# An antibody Fv against a Gcp-like domain

The starting design was an antibody Fv that sat across the helices and neighbouring loops of a Gcp-like domain-containing protein from an unclassified Microgenomates bacterium.

Target: MRLYLDTSDNQKTVVGIDGKRKIYRYESAREQNVLAAISETFKKQKITIADITSVEVVTGPGSFTGLRVGVSIVNALSYALKVSVNGRPAGSLIMPTYGKKPNIQSR

Starting design: VH: EVQLVESGGGLVQPGGSLRLSCAASGFDDFISFVHWVRQAPGKGLEWVAYILPFFDFTYYADSVKGRFTISADTSKNTAYLQMNSLRAEDTAVYYCARHSFFGSEPGTEGYYWGQGTLVTVSS VL: DIQMTQSPSSLSASVGDRVTITCRASQSIYSWLAWYQQKPGKAPKLLIYSASNLYSGVPSRFSGSRSGTDFTLTISSLQPEDFATYYCQQHKSSAYTFGQGTKVEIK

Predicted complex (target, then binder):
Amino acid sequence: MRLYLDTSDNQKTVVGIDGKRKIYRYESAREQNVLAAISETFKKQKITIADITSVEVVTGPGSFTGLRVGVSIVNALSYALKVSVNGRPAGSLIMPTYGKKPNIQSR
Amino acid sequence: EVQLVESGGGLVQPGGSLRLSCAASGFDDFISFVHWVRQAPGKGLEWVAYILPFFDFTYYADSVKGRFTISADTSKNTAYLQMNSLRAEDTAVYYCARHSFFGSEPGTEGYYWGQGTLVTVSS
Amino acid sequence: DIQMTQSPSSLSASVGDRVTITCRASQSIYSWLAWYQQKPGKAPKLLIYSASNLYSGVPSRFSGSRSGTDFTLTISSLQPEDFATYYCQQHKSSAYTFGQGTKVEIK
Repeated sequence: MRLYLDTSDNQKTVVGIDGKRKIYRYESAREQNVLAAISETFKKQKITIADITSVEVVTGPGSFTGLRVGVSIVNALSYALKVSVNGRPAGSLIMPTYGKKPNIQSR
Repeated sequence: EVQLVESGGGLVQPGGSLRLSCAASGFDDFISFVHWVRQAPGKGLEWVAYILPFFDFTYYADSVKGRFTISADTSKNTAYLQMNSLRAEDTAVYYCARHSFFGSEPGTEGYYWGQGTLVTVSS
Repeated sequence: DIQMTQSPSSLSASVGDRVTITCRASQSIYSWLAWYQQKPGKAPKLLIYSASNLYSGVPSRFSGSRSGTDFTLTISSLQPEDFATYYCQQHKSSAYTFGQGTKVEIK
């Protein structure tokens, strides 16, 4: 099965399995819980992480905190399951895009 | 500061059991592998098992499969290695190691090791 | 399982020498290889991850490279504190196999 994850908006989490998507909405950014959204989706569809064969993840642009959490979870799953992420070979780290460049010379 | 502290090693007879613990402090990271790696006296490193705690996803080396069980209690930030049917060849220093996917830089990895705990299996 | 053949098993070198240690994988592991340093009585310490990336805090005299299934750790100018045993480890398969180690002695 293909896992889809979008955490780029810090007030929601989108989790998809084989094109069927669920949206978890929060009243504030601090209520976002990406692992809980994935776990609930797996429970509802009666699957485990072992059933996942590929992953698609939104890398940005978007919320720093939301993207960092979502990308980190997907990198761990790719490492554990030996599956591709965004068409890349398994174990390649996916990096988030937070919008503009890191603040090293922009002020 | 991240610290991993192994405990539960000791002397045990062949066929006996031990439970090792790996307590983590200094970080709140459920997006990581916890590994057990062992080293027999004067020998190289041998990977034993890992767990991805939140998903309860485990894998074992063939040499320990069916005898050892890795588990985790995320509320205590602690991983365990239950070792049953111990043999003389299981004598080693057992290291706990964490591979964190929530490193200091976004999208980077963190690697942490404990000090090791000695298990001696002898009559 | 994937076997890692590490060579040499030991070597002696002088301070300032260029040291090269090789690991060969029994099959393709892409860049899913790490290099570790271990000093007597201490836990292993990560040097290189993903075949060629220097881990944080590791001196720049250490470098890693890949050519097909051959992986190389290089110490460009050996220092007294580099006396240790070095291990490669693959994590392409679920069984995370180490090489047998290379003991580096400094004269």

Every structure and binding outcome here was computed, not measured. We'll mark the binder's heavy and light chains H: and L:, numbering each sequentially; unprefixed residues are the target's.

In CDR-H2, H:F54, H:F55 and H:F57 covered a hydrophobic helical patch including L35, I38, I49 and L77. CDR-H1 touched L35, S72, I73, Y79 and A80, while CDR-H3 stretched from R68 to Y79 and L93. The light chain met Y79, K82 and the loop at A90. Each step mutated the best design so far, which we'll call the parent.

## H:F54->I, H:F55->V and H:P106->D

The verdict on H:F54->I, H:F55->V and H:P106->D was a severely impaired binder, as predicted. In the parent, the two CDR-H2 rings covered L35 and its neighbours, and the proline lay against F64 and R68. The variant could not be placed reliably, so we can only suspect that shorter side chains left the patch underfilled, or that aspartate disturbed CDR-H3.

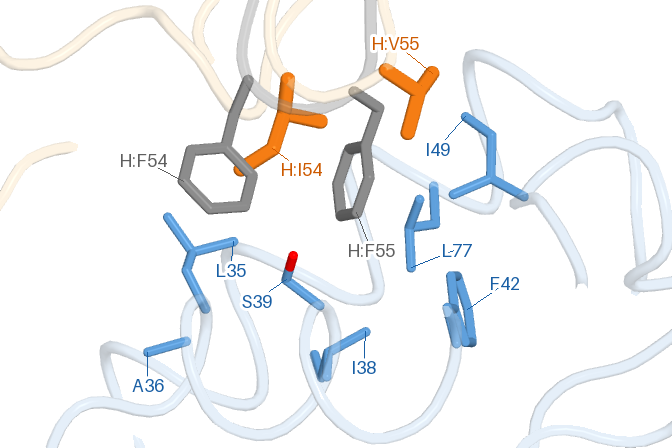
H:F55->V and H:F54->I are overlaid on the parent's pose near L35, I49 and L77, with old side chains gray, new ones orange and target residues blue. In every panel, a dashed line is a polar contact in that particular model; a bond that most other predictions lack is treated as absent in the text.

## H:L52->F and H:G107->R

With H:L52->F and H:G107->R introduced, predicted affinity fell. The CDR-H2 leucine had grazed A76 and A80, and the ring merely grazed A76 and L77. In CDR-H3, arginine rested on L93, which glycine had only brushed. These contacts don't explain the decline.

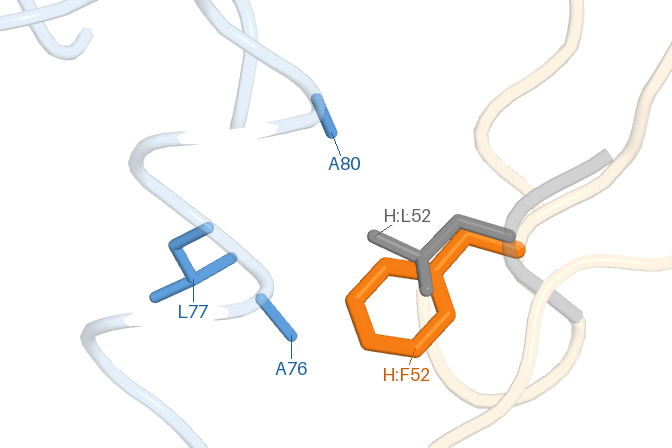
H:L52->F is shown beside A76, L77 and A80.

## H:F55->I and H:G107->L

The modelled interface for H:F55->I with H:G107->L was far worse than the parent's. Isoleucine kept I49 and L77 but lost L35 and I38, suggesting it was too short to span the patch. The leucine hardly reached L93. New hydrogen bonds formed elsewhere, but packing on V69, L93 and K82 was lost.

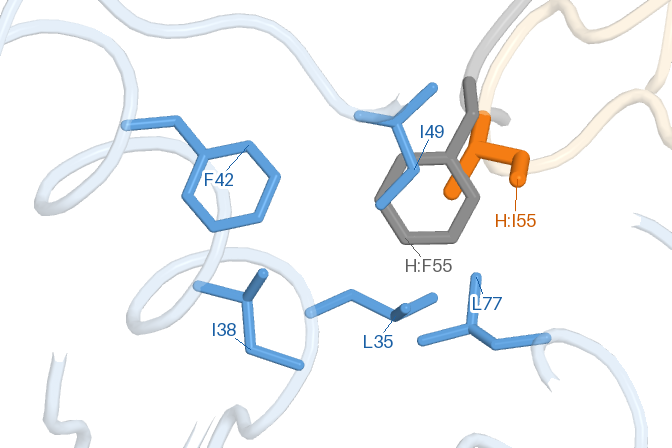
H:F55->I is shown with L35, I38, I49 and L77.

## H:H99->Q and H:G107->L

As far as predicted binding went, H:H99->Q with H:G107->L was neutral. Glutamine lay against Y79 as the CDR-H3 histidine had. Leucine now met Y79 and L93, while H:E109 left L93 and L:W32 lost its hydrogen bond to A90. Since the leucine was tolerated here, suspicion for the previous step leans toward H:F55->I.

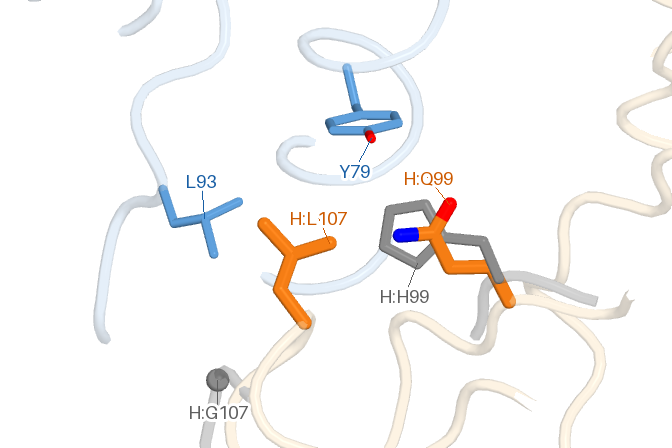
H:G107->L and H:H99->Q appear near Y79 and L93, with the parent overlaid on the new pose.

## H:H99->F and H:F101->W

The variant carrying H:H99->F and H:F101->W was judged a much poorer binder in the prediction. Both original residues touched Y79, and H:F101 also lay on N75 and A76, its backbone hydrogen-bonded to S72. No trustworthy pose emerged; enlarging both rings may have crowded the helix.

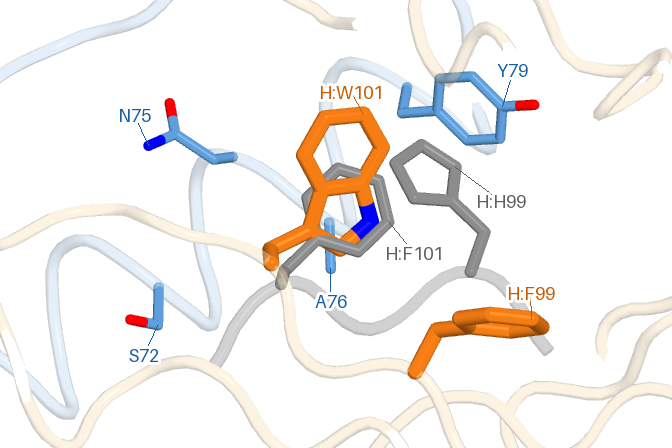
H:F101->W and H:H99->F are shown with S72, N75, A76 and Y79.

## H:I31->Q, H:L52->K and H:F55->W

After H:I31->Q, H:L52->K and H:F55->W, expected affinity dropped sharply. The parent's residues had faced I73, A76 and the L35 patch, respectively, and the variant's placement was uncertain. Putting an amide and a charge against nonpolar surface could be costly, as could tryptophan's bulk, but we can't separate them.

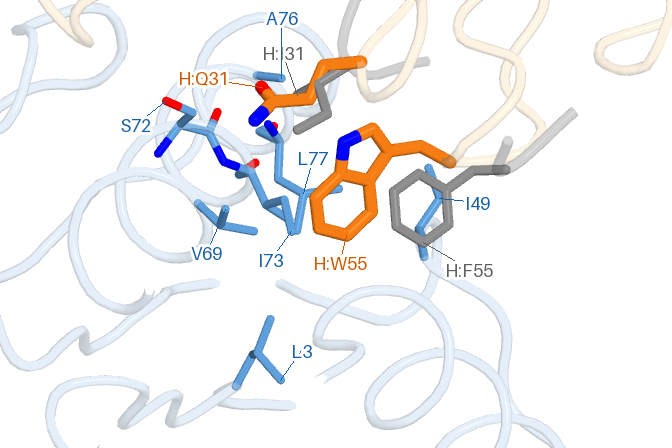
H:F55->W and H:I31->Q are overlaid on the parent's pose near I49, S72, I73 and L77.

## H:I31->F, H:F54->Y and H:G107->Q

For H:I31->F, H:F54->Y and H:G107->Q, the computed interface was worse than the parent's. The new CDR-H1 ring added L35 and V69 to isoleucine's S72 and I73. Tyrosine kept L35 but lost S39, and glutamine, like glycine, only skimmed L93 and M95. Broader contact did not mean a better design, and the cause remained unclear.

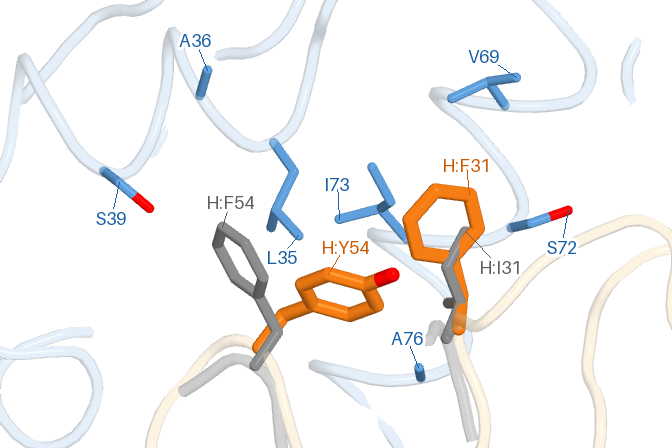
H:I31->F and H:F54->Y are shown with L35, S39, V69 and I73.

## H:F30->Y, H:I31->L and H:F101->R

Together, H:F30->Y, H:I31->L and H:F101->R were strongly detrimental to predicted binding. Tyrosine stayed on L35, and leucine traded S72 for L35. Arginine kept Y79 and hydrogen-bonded to G91's backbone, but gave up N75, A76 and the bond to S72. H:F102 also left R68 and V69. Phenylalanine may fit this helix face in a way a long, charged side chain cannot.

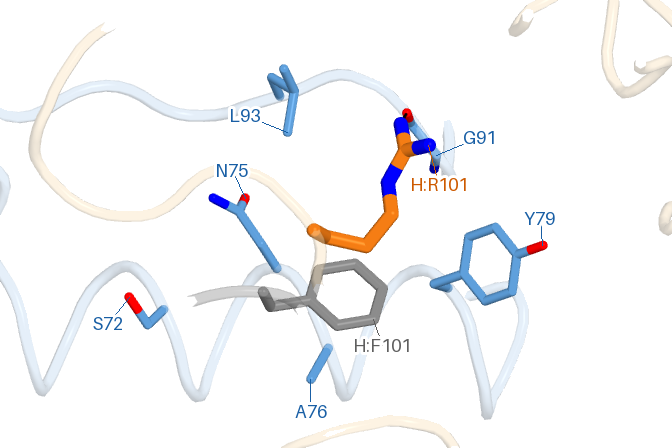
H:F101->R is shown with S72, A76, Y79 and G91.

## H:F33->V and H:P106->A

The H:F33->V and H:P106->A variant came out as an improved binder in the model, and became the parent. In CDR-H1, valine kept Y79 but released A80, where H:Y50 and H:L52 now settled, the tyrosine hydrogen-bonding to its backbone. Perhaps the smaller residue made room for them. Alanine gave up proline's contacts with F64 and R68, only brushing M95.

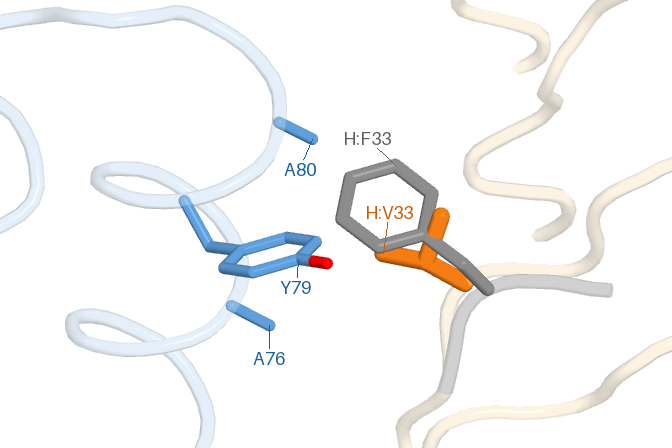
H:F33->V is shown with A76, Y79 and A80.

## H:T108->F and L:S94->K

With H:T108->F and L:S94->K in place, predicted affinity rose, and both were carried forward. The CDR-H3 threonine had no consistent partner, whereas phenylalanine lay on L93. In CDR-L3, serine had grazed A80 and K82; lysine packed along L81 and K82, presumably through its hydrocarbon stem. H:F30 also reached V69 and I73. Either mutation could have helped by covering more surface.

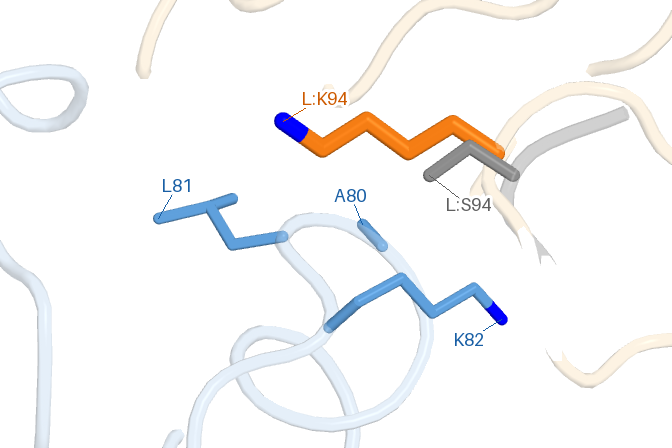
L:S94->K is shown with A80, L81 and K82.

## H:F55->N and L:Y96->N

The interface predicted for H:F55->N with L:Y96->N fell short of the parent's. The heavy-chain asparagine retained only I49 from the hydrophobic patch. The CDR-L3 asparagine hydrogen-bonded to Y79, but lost tyrosine's packing on Y79 and K82 and its bond to K82. Small polar groups seemed poor substitutes for these rings.

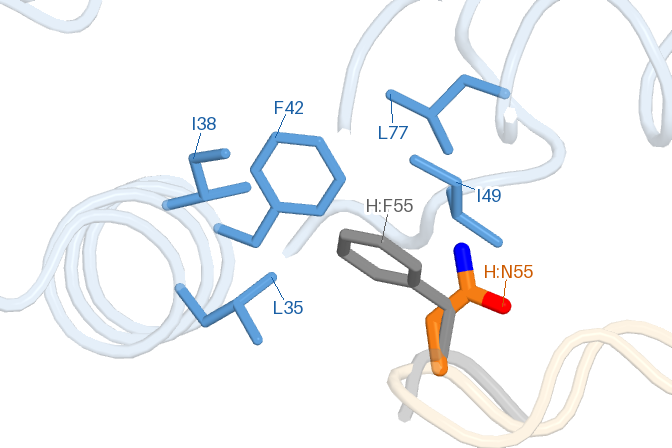
H:F55->N is shown with L35, I38, I49 and L77.

## H:H99->V, H:F102->S and H:G110->M

For predicted binding, H:H99->V, H:F102->S and H:G110->M were jointly beneficial, giving a new parent. Valine kept Y79. Serine abandoned the ring's packing on R68 and V69 and just grazed S72, while methionine, like glycine, made no lasting contact. Elsewhere, H:F30 gained S72, H:F57 regained A80 and H:F108 reached N75, so the benefit may have come from the loops resettling.

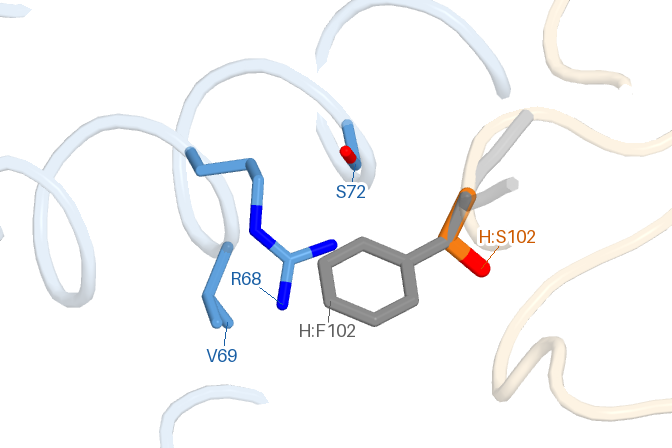
H:F102->S is shown with R68, V69 and S72.

## H:F54->Q and L:S56->R

The prediction rated H:F54->Q with L:S56->R an equivalent binder, so the parent stayed. Glutamine kept L35 but lost S39, and H:F55 gained I73. In CDR-L2, arginine brushed S106 and R107, where serine had no regular partner. Apparently H:54 could do without a ring here.

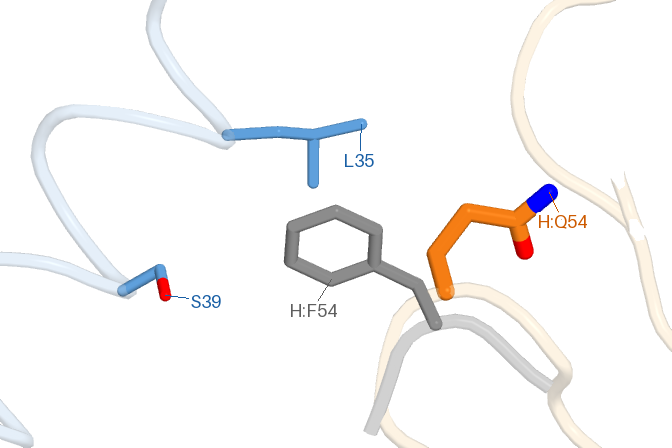
H:F54->Q is shown with L35 and S39.

## H:V33->A and L:K92->Y

Once H:V33->A and L:K92->Y went in, computed affinity fell steeply. Alanine still touched Y79, and the CDR-L3 tyrosine skimmed K82 as lysine had. Around them, H:L52 lost A80, L:Y30 lost P89 and L:Y96 stopped packing on K82. Alanine may have been too small to support its neighbours, though the tyrosine could equally be responsible.

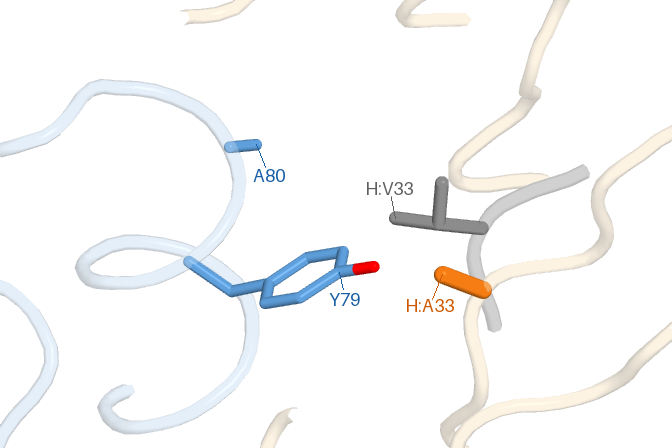
H:V33->A is shown with Y79 and A80.

## H:I31->L, H:E105->R and H:F108->S

The modelled interface with H:I31->L, H:E105->R and H:F108->S was poorer than the parent's. Leucine kept I73 and swapped A76 for S72, while neighbouring H:F30 lost V69, S72 and I73. Arginine lost glutamate's faint contact with R107, possibly through charge repulsion. Serine replaced none of the ring's packing on N75, Y79, S92 and L93, another plausible cost.

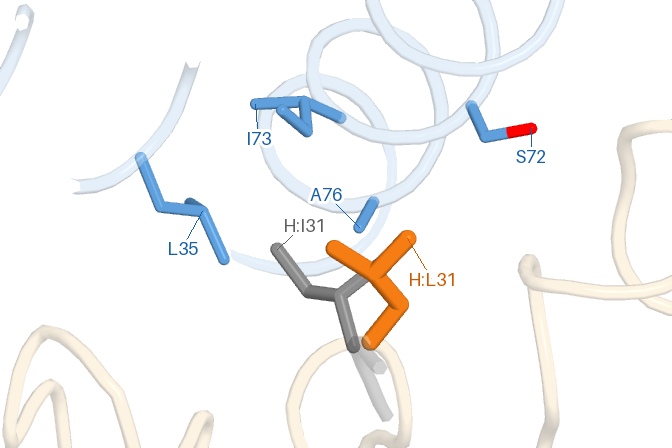
H:I31->L is shown with S72, I73 and A76.

## H:S104->D, L:Y30->F and L:S56->R

In terms of expected binding, H:S104->D, L:Y30->F and L:S56->R were neutral, and none was kept. The CDR-H3 serine had grazed S106 and R107; aspartate instead formed a salt bridge with R68, perhaps repaying little more than the cost of shedding water. In CDR-L1, phenylalanine rested on P89 as tyrosine had, and the arginine found no stable partner.

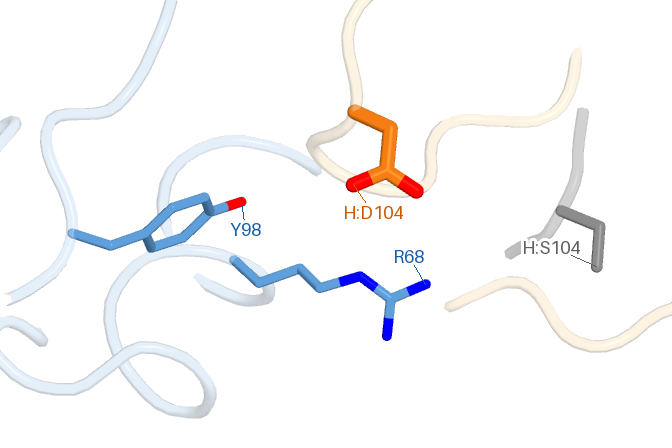
H:S104->D appears near R68 and Y98, with the parent overlaid on the new pose.

## The final design

The best design overall carried H:F33->V, H:H99->V, H:F102->S, H:P106->A, H:T108->F, H:G110->M and L:S94->K. It was predicted to bind far better than the start, with a confidently modelled interface.

Final design: VH: EVQLVESGGGLVQPGGSLRLSCAASGFDDFISVVHWVRQAPGKGLEWVAYILPFFDFTYYADSVKGRFTISADTSKNTAYLQMNSLRAEDTAVYYCARVSFSGSEAGFEMYYWGQGTLVTVSS VL: DIQMTQSPSSLSASVGDRVTITCRASQSIYSWLAWYQQKPGKAPKLLIYSASNLYSGVPSRFSGSRSGTDFTLTISSLQPEDFATYYCQQHKSKAYTFGQGTKVEIK

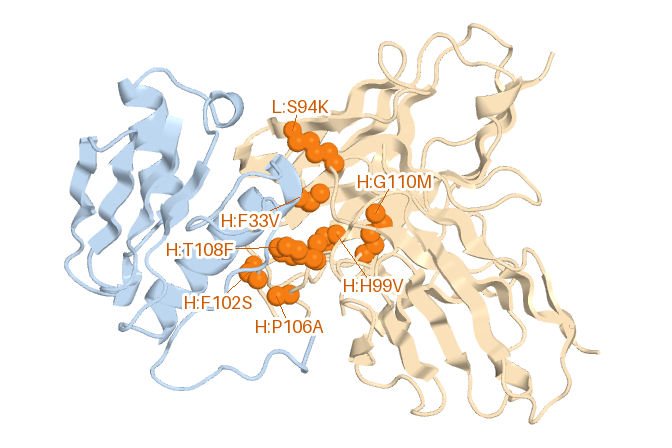
The final complex shows the target in pale blue and the binder in pale orange, with side chains that differ from the start as orange spheres.

## What this target wants

Mutations always came in groups, so each preference is an inference. The predictions favored phenylalanines at H:55 and H:57 over the hydrophobic patch running from L35 to L81, with H:F30 and H:I31 against I73. Around Y79, they favored phenylalanine at H:101 and H:108, the latter reaching L93, alongside compact valines at H:33 and H:99.

At the end of that helix, they favored H:Y50 hydrogen-bonding to A80's backbone, L:Y96 engaging Y79 and K82, and a long side chain at L:94. L:W32 covered the A90 loop, and H:E109 paired with R107.

The predictions argued against replacing H:F55, H:F101 or H:I31, since every variant that did so fared worse. They also disfavored variants with a bulky or charged H:52, alanine at H:33, or small polar residues at H:108 or L:96. Added charges at the rim, at H:104 or L:56, brought no predicted gain.